Fitting a helical minibinder to a cyanobacterial transposase

The site on this Cyanophyceae transposase posed a problem of mixed chemistry. Its helices and loops placed nonpolar side chains, which favor burial, among charged and polar groups, which need new partners when they lose water. An 84-residue minibinder with two helices had to accommodate both.

Target sequence: MGAGTKYNVRLTPEQREDLQRVARNGYQSAKMILHARILLMADRAHPEGNWTDLQIAQALSVHSNTVARIRKLFVTGGEERALNRKVRETPPVKPKIAGEKAQRLLELYASQPPKGKDYWSLSLLVSELKARGLVKSICRETVRKVLKEHGIVLSRRKISP

Starting binder: MSKKEELKELNKLFREYFRERIRESFKIKREREKAVKEYFEAIDKGDKELAQYYALEAGLLKRKRESLIKEFKKVNKEYLKLRQ

Computed backbone of the complex, before any changes:
Amino acid sequence: MGAGTKYNVRLTPEQREDLQRVARNGYQSAKMILHARILLMADRAHPEGNWTDLQIAQALSVHSNTVARIRKLFVTGGEERALNRKVRETPPVKPKIAGEKAQRLLELYASQPPKGKDYWSLSLLVSELKARGLVKSICRETVRKVLKEHGIVLSRRKISP
Amino acid sequence: MSKKEELKELNKLFREYFRERIRESFKIKREREKAVKEYFEAIDKGDKELAQYYALEAGLLKRKRESLIKEFKKVNKEYLKLRQ
Repeated sequence: MGAGTKYNVRLTPEQREDLQRVARNGYQSAKMILHARILLMADRAHPEGNWTDLQIAQALSVHSNTVARIRKLFVTGGEERALNRKVRETPPVKPKIAGEKAQRLLELYASQPPKGKDYWSLSLLVSELKARGLVKSICRETVRKVLKEHGIVLSRRKISP
Repeated sequence: MSKKEELKELNKLFREYFRERIRESFKIKREREKAVKEYFEAIDKGDKELAQYYALEAGLLKRKRESLIKEFKKVNKEYLKLRQ
């Protein structure tokens, strides 16, 4: 199922104007502003909309599942629900490394390992991230995924055909 | 040069490469985030041509960063091969 065929956002002129006011209003919560921006970028009725969920997620530093959820909330429940005033997000998820923290992890990877070590390991990276106060807790799998998203693997694995 | 010294030099070379390239990758990411912000500001002003300019700029910056990450993957693979 492609993004263009399920829960397509089409704003009325009134809805678009209101979301623009919300998106620029410094007195609104950061979450509400974020949701307004998602809808404006996803708007199929406007020539400067039509961003894909992945494009929106990357531009606004959120997960694409969040973008898809906000589109669904708008289509099924209108603007008030999509601005998330009455809908809780899904159950707690493990802390994710935001873009700034991902940079710090990768910069740590590019630094010299502790004395006596020739290479970084996942355990060493987790330990050092916590020691430097960059995260309160993080699992090895999250570190592995962030490194892999940036093209880095710490040890050789069998290469798939 | 001893095997241990050769490994230290190899590790230093790849750390230096990654340090600079990682910084560049995140600089591009921040530039794209700025382009998206400028897009919304142009929309607020009703300047459709400026909004389109920043939408295109954000797409170009995204592709530039993706290309750099593909380079990371190739260099990382070679590093792992050489240190083996």

All structures and binding effects described here, however plausible, were computed rather than measured.

In the starting model, the binder's first helix set Phe26 against target Ala102, Gln103, Leu106 and His150. Farther along, binder Phe40 lay on target Arg37, Leu40 and Met41, and binder Asp44 paired with target Arg24. The second helix followed the target from His150 to Arg156. Each mutant was made by editing the running best, initially this starting binder.

The first mutant, R19L/F26M/K62E, gave a predicted loss in affinity. Beforehand, binder Arg19 had only grazed target Ala110, and Lys62 in the second helix had no steady partner, so Phe26 had the most contact to lose. The mutant could not be placed reliably on the target, which left the cause unresolved.

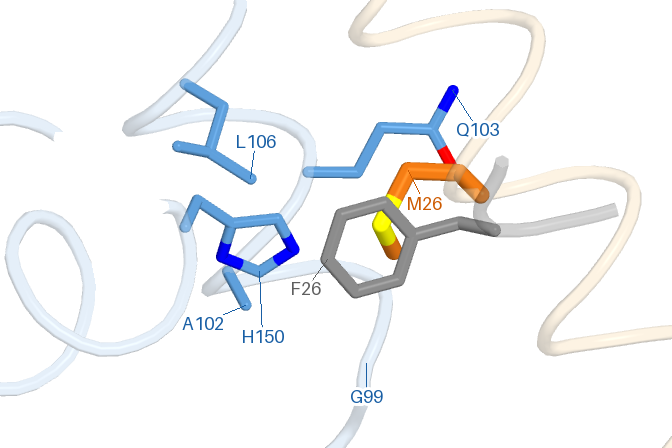
F26M near target Ala102, Gln103, Leu106 and His150, with the old side chain gray, the new one orange and target residues blue. In every panel, a dashed line is a polar contact in that particular model; only those that persist from model to model count as bonds in the text.

For R30E/A58R/L80T, predicted affinity declined from the running best. The new Arg58 in the second helix reached target Leu60 and the backbone of Ala59. However, binder position 30 lost its hydrogen bond to target Gln103, and the smaller Thr80 gave up leucine's contacts with target Ser155 and Arg156. The binder shifted, and the losses apparently outweighed the gains.

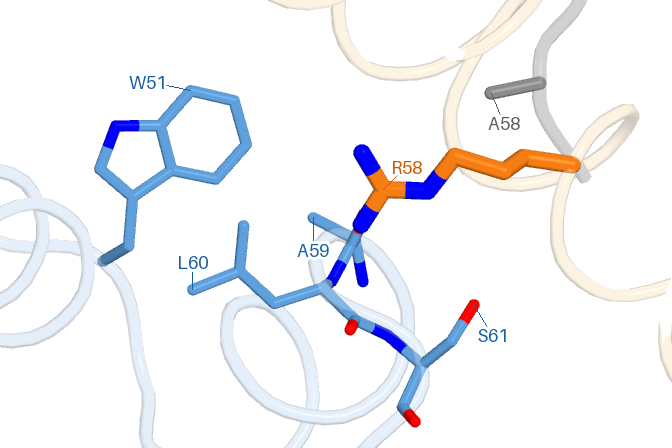
A58R beside target Ala59, Leu60 and Ser61.

With R19L/Y39M, the target was expected to be held more tightly. Both edits lay in the first helix. Leu19 settled against target Glu107 and Ala110, while Met39 reached target Met41 and Ala59, replacing a tyrosine that had merely brushed target Trp51. Nonpolar packing plausibly helped, as may new salt bridges from binder Arg23, Glu33 and Asp44 to target Glu107, Arg37 and Arg16, respectively. Neither edit could be credited alone, and both entered the running best.

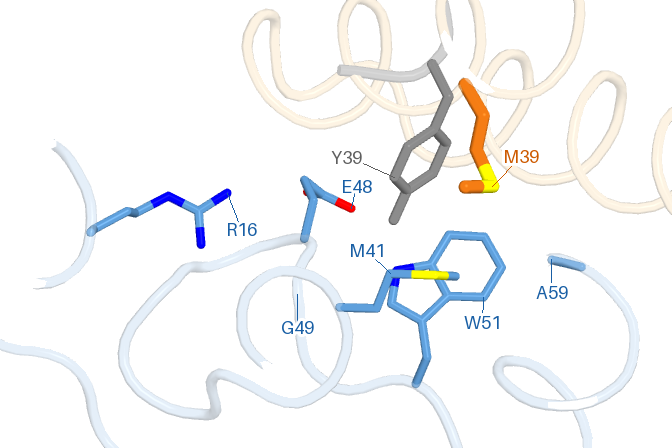
Y39M among target Met41, Trp51 and Ala59.

Mutant N11H/R23H/D44P showed a computed loss in affinity. Binder position 11 remained marginal near target Tyr119, and His23 offered target Glu107 a hydrogen bond in place of a salt bridge. Pro44 surrendered aspartate's salt bridges to target Arg16 and Arg24 and its hydrogen bond to Gln20. Lost charge pairing was a likely cause, although proline, lacking a backbone amide hydrogen, may also have disturbed the first helix.

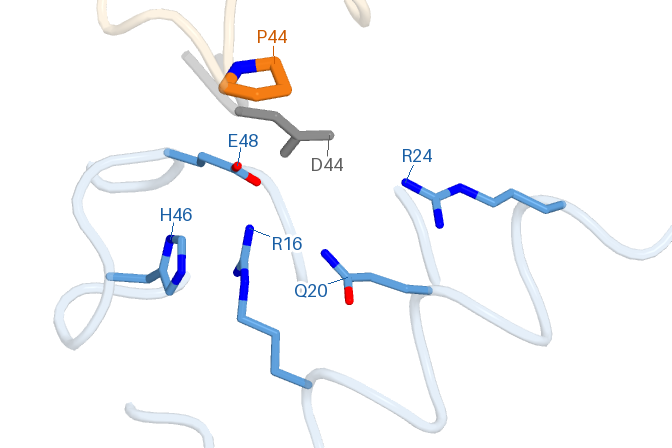
D44P with target Arg16, Gln20, Arg24 and Glu48.

The prediction for F26E/D47E/K73N was a steep decline from the running best, and no reliable binding geometry emerged. Asp47 in the binder's loop had made no steady contact, and binder Lys73 had only skimmed target Gly151. Suspicion therefore fell on placing a carboxylate beside target Ala102 and Leu106, where shedding water would be costly, but that edit was not isolated.

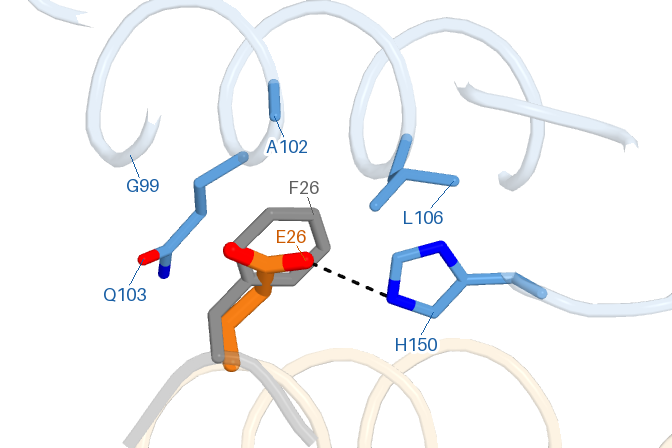
F26E with target Ala102, Gln103, Leu106 and His150.

Had F40M/D44Y been adopted, the target would have been held about equally tightly, by prediction. Binder Met40 preserved the packing against target Arg37, Leu40 and Met41. Tyr44 exchanged aspartate's salt bridges for packing on target Gln20 and Arg24, while binder Glu41 took up pairing with that arginine, perhaps in compensation. The running best stayed unchanged.

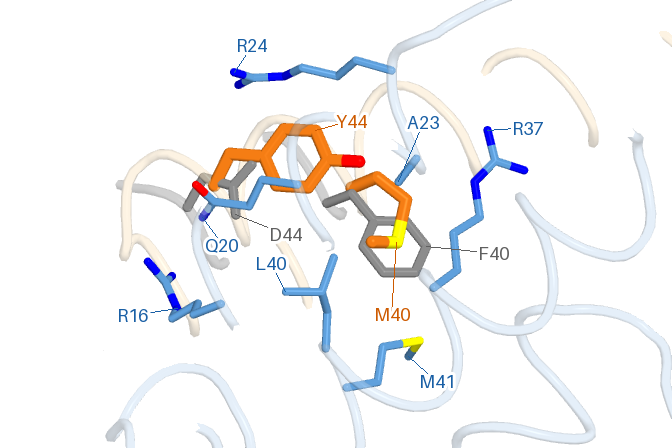
D44Y and F40M facing target Gln20, Arg24, Arg37, Leu40 and Met41.

The single edit K37F produced essentially no change in modelled affinity and was not kept. The lysine, in the first helix, had lacked a steady partner, and phenylalanine only grazed target Arg24, which gained a salt bridge to binder Glu41. The ring presumably buried too little surface to matter.

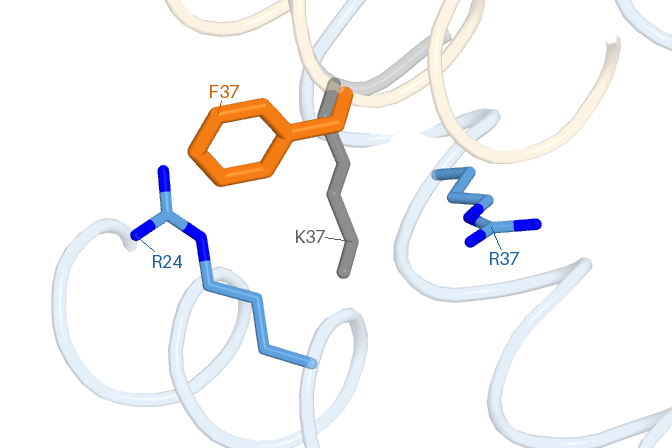
K37F near target Arg24 and Arg37.

For F26L/R32P/I69V, computed affinity fell below the running best. Binder Leu26 retained target Gln103 and Leu106 but no longer reached Ala102 or His150. Pro32 removed arginine's hydrogen bonds to target Ser61 and the Ala59 backbone, and risked kinking the first helix. Val69 in the second helix still touched target His150, so the other two edits seemed likelier causes.

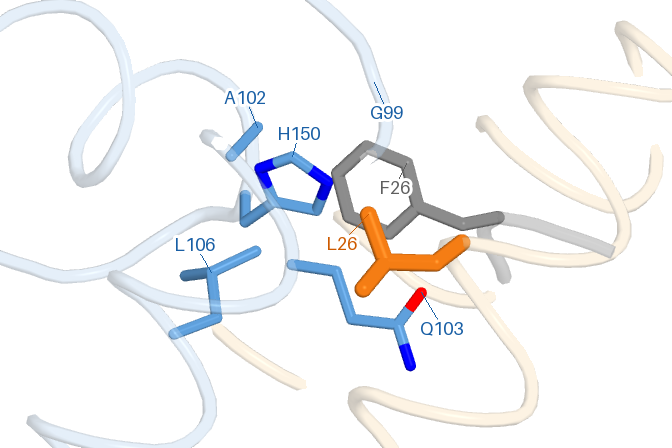
F26L beside target Ala102, Gln103, Leu106 and His150.

With R83I alone, the target was predicted to be held more weakly. Both side chains, at the end of the second helix, rested on target Tyr119, so the local contact did not explain the result. Elsewhere some contacts formed and others disappeared, including the hydrogen bond from binder Arg65 to target His150.

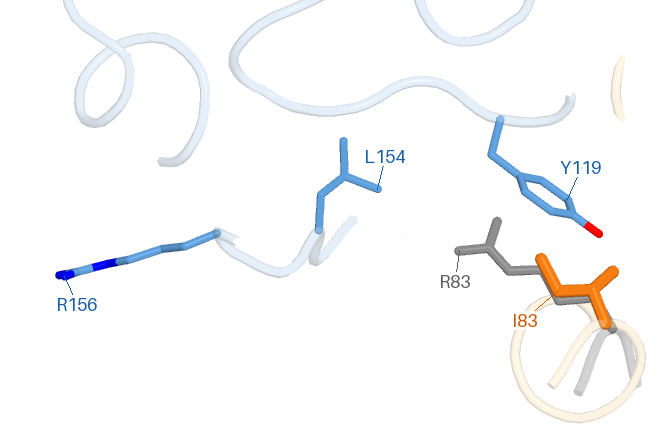
R83I with target Tyr119, Leu154 and Arg156.

Mutant F26I brought a predicted loss in affinity. Isoleucine touched only target Gln103, giving up Ala102, Leu106 and His150, and a new hydrogen bond from binder Ser25 to that histidine did not make up the difference. Because this edit stood alone, it indicated that hydrophobicity was insufficient here. The broad phenylalanine ring apparently spanned a patch that a shorter, branched side chain could not.

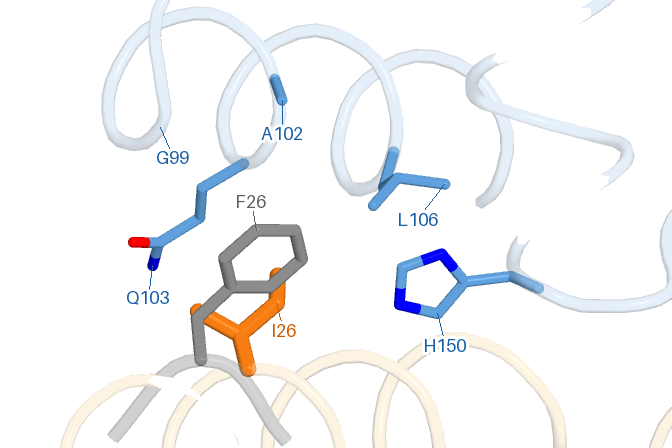
F26I among target Ala102, Gln103, Leu106 and His150.

Modelled affinity for R15L/R32A dropped from the running best. In the first helix, Arg15 had stretched along target Ala110, Ser111 and Gln112, whereas leucine met only Ala110. Binder Ala32, like the earlier proline, lost the hydrogen bonds to target Ala59 and Ser61. Since alanine suits helices well, lost reach and polar contact seemed the better explanation, though the edits could not be separated.

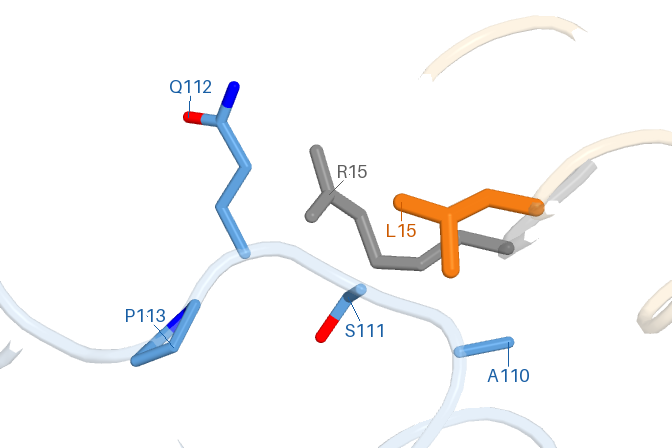
R15L alongside target Ala110, Ser111, Gln112 and Pro113.

With L19Y/I22K/R83E, the expected hold on the target was far weaker. The binder moved: position 19 left target Glu107 and Ala110 for Tyr119 and Trp120, and position 22 left target Leu106 for Lys158 and Ile159. Binder Glu83 had no steady partner, and binder Glu16 approached the like charge of target Asp118. Putting charged lysine at a nonpolar contact may have driven the move, but the other edits could have contributed.

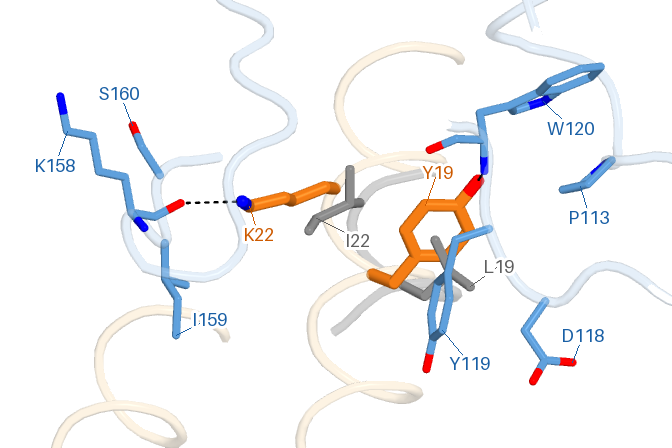
I22K and L19Y near target Tyr119, Trp120, Lys158 and Ile159, with the old binder laid onto the new pose.

Mutant Q52R left predicted affinity about the same and was not carried forward. At this second-helix position, glutamine and arginine both lay against target Trp51. Arginine can interact favorably with aromatic rings, but here its charge seemed to add little.

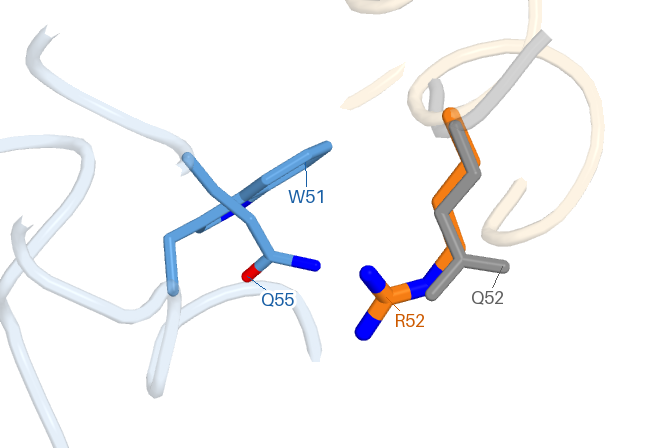
Q52R beside target Trp51 and Gln55.

For F14Y/V36I/D44E, computed affinity improved over the running best, and all three first-helix edits were kept. Binder Phe14 had lacked a steady contact, whereas tyrosine, with its added hydroxyl, both touched and hydrogen-bonded to target Tyr109. Ile36 maintained valine's contact with target Arg37. Glu44 paired with target Arg16 but lost Arg24 and Gln20. The tyrosine contact offered the most visible explanation, although no mutant tested it alone.

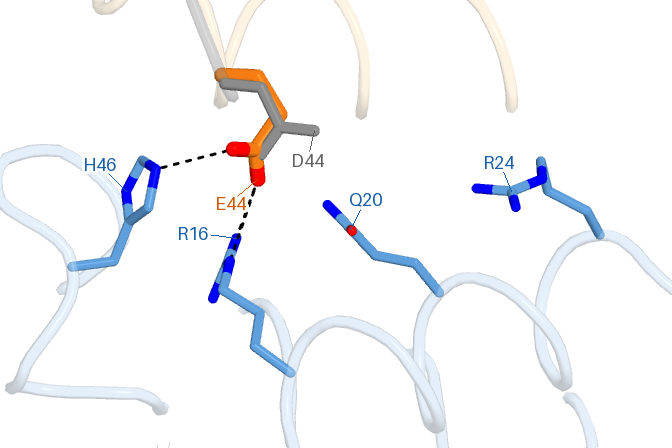
D44E facing target Arg16, Gln20 and Arg24.

With F40W, the target was predicted to be held more tightly, and the edit was adopted. In the first helix, tryptophan kept target Arg37 and Met41 but lost Leu40. Its larger, electron-rich ring may have suited the arginine better than phenylalanine or methionine had. Neighbors also adjusted: binder Glu44 switched from target Arg16 to Arg24, binder Lys48 bonded to the backbone of target Gly49, and binder Glu33 released target Arg37.

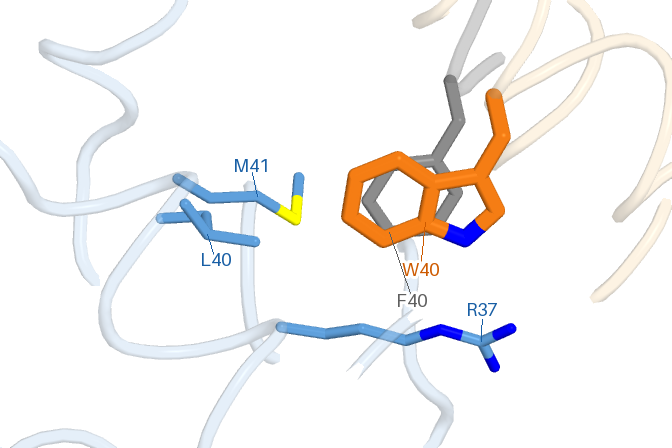
F40W with target Arg37, Leu40 and Met41.

The best design overall thus carried F14Y, R19L, V36I, Y39M, F40W and D44E. It was predicted to bind far better than the start, with a confidently modelled interface.

Final binder: MSKKEELKELNKLYREYFLERIRESFKIKREREKAIKEMWEAIEKGDKELAQYYALEAGLLKRKRESLIKEFKKVNKEYLKLRQ

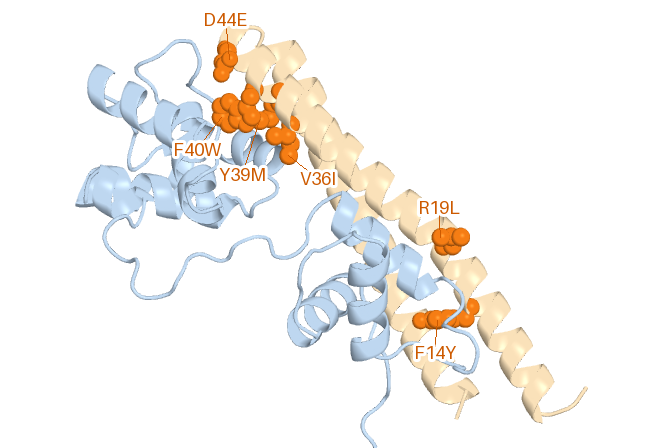
The final complex, with the target pale blue, the binder pale orange and side chains that differ from the start as orange spheres.

The predictions favored aromatic anchors on two separate target patches: phenylalanine at binder position 26, spanning target Ala102, Gln103, Leu106 and His150, and tryptophan at 40, against target Arg37 and Met41. With less certainty, because the edits came in groups, they favored nonpolar side chains at binder positions 19, 22 and 39, tyrosine at 14, and long arginines at 15, 23 and 30. An acid at 44 suited the nearby target arginines, although tyrosine was tolerated in one combination. In the second helix, the favored design kept Arg65, Ile69 and Phe72 around target His150, Asn76 and Leu80 along the following target loop, and Arg83 on target Tyr119.

The changes to avoid, on these predictions, were non-aromatic replacements for binder Phe26 and removal of binder Arg83, and probably also a charge at position 22, a shorter side chain at 32 or 80, and proline in the first helix.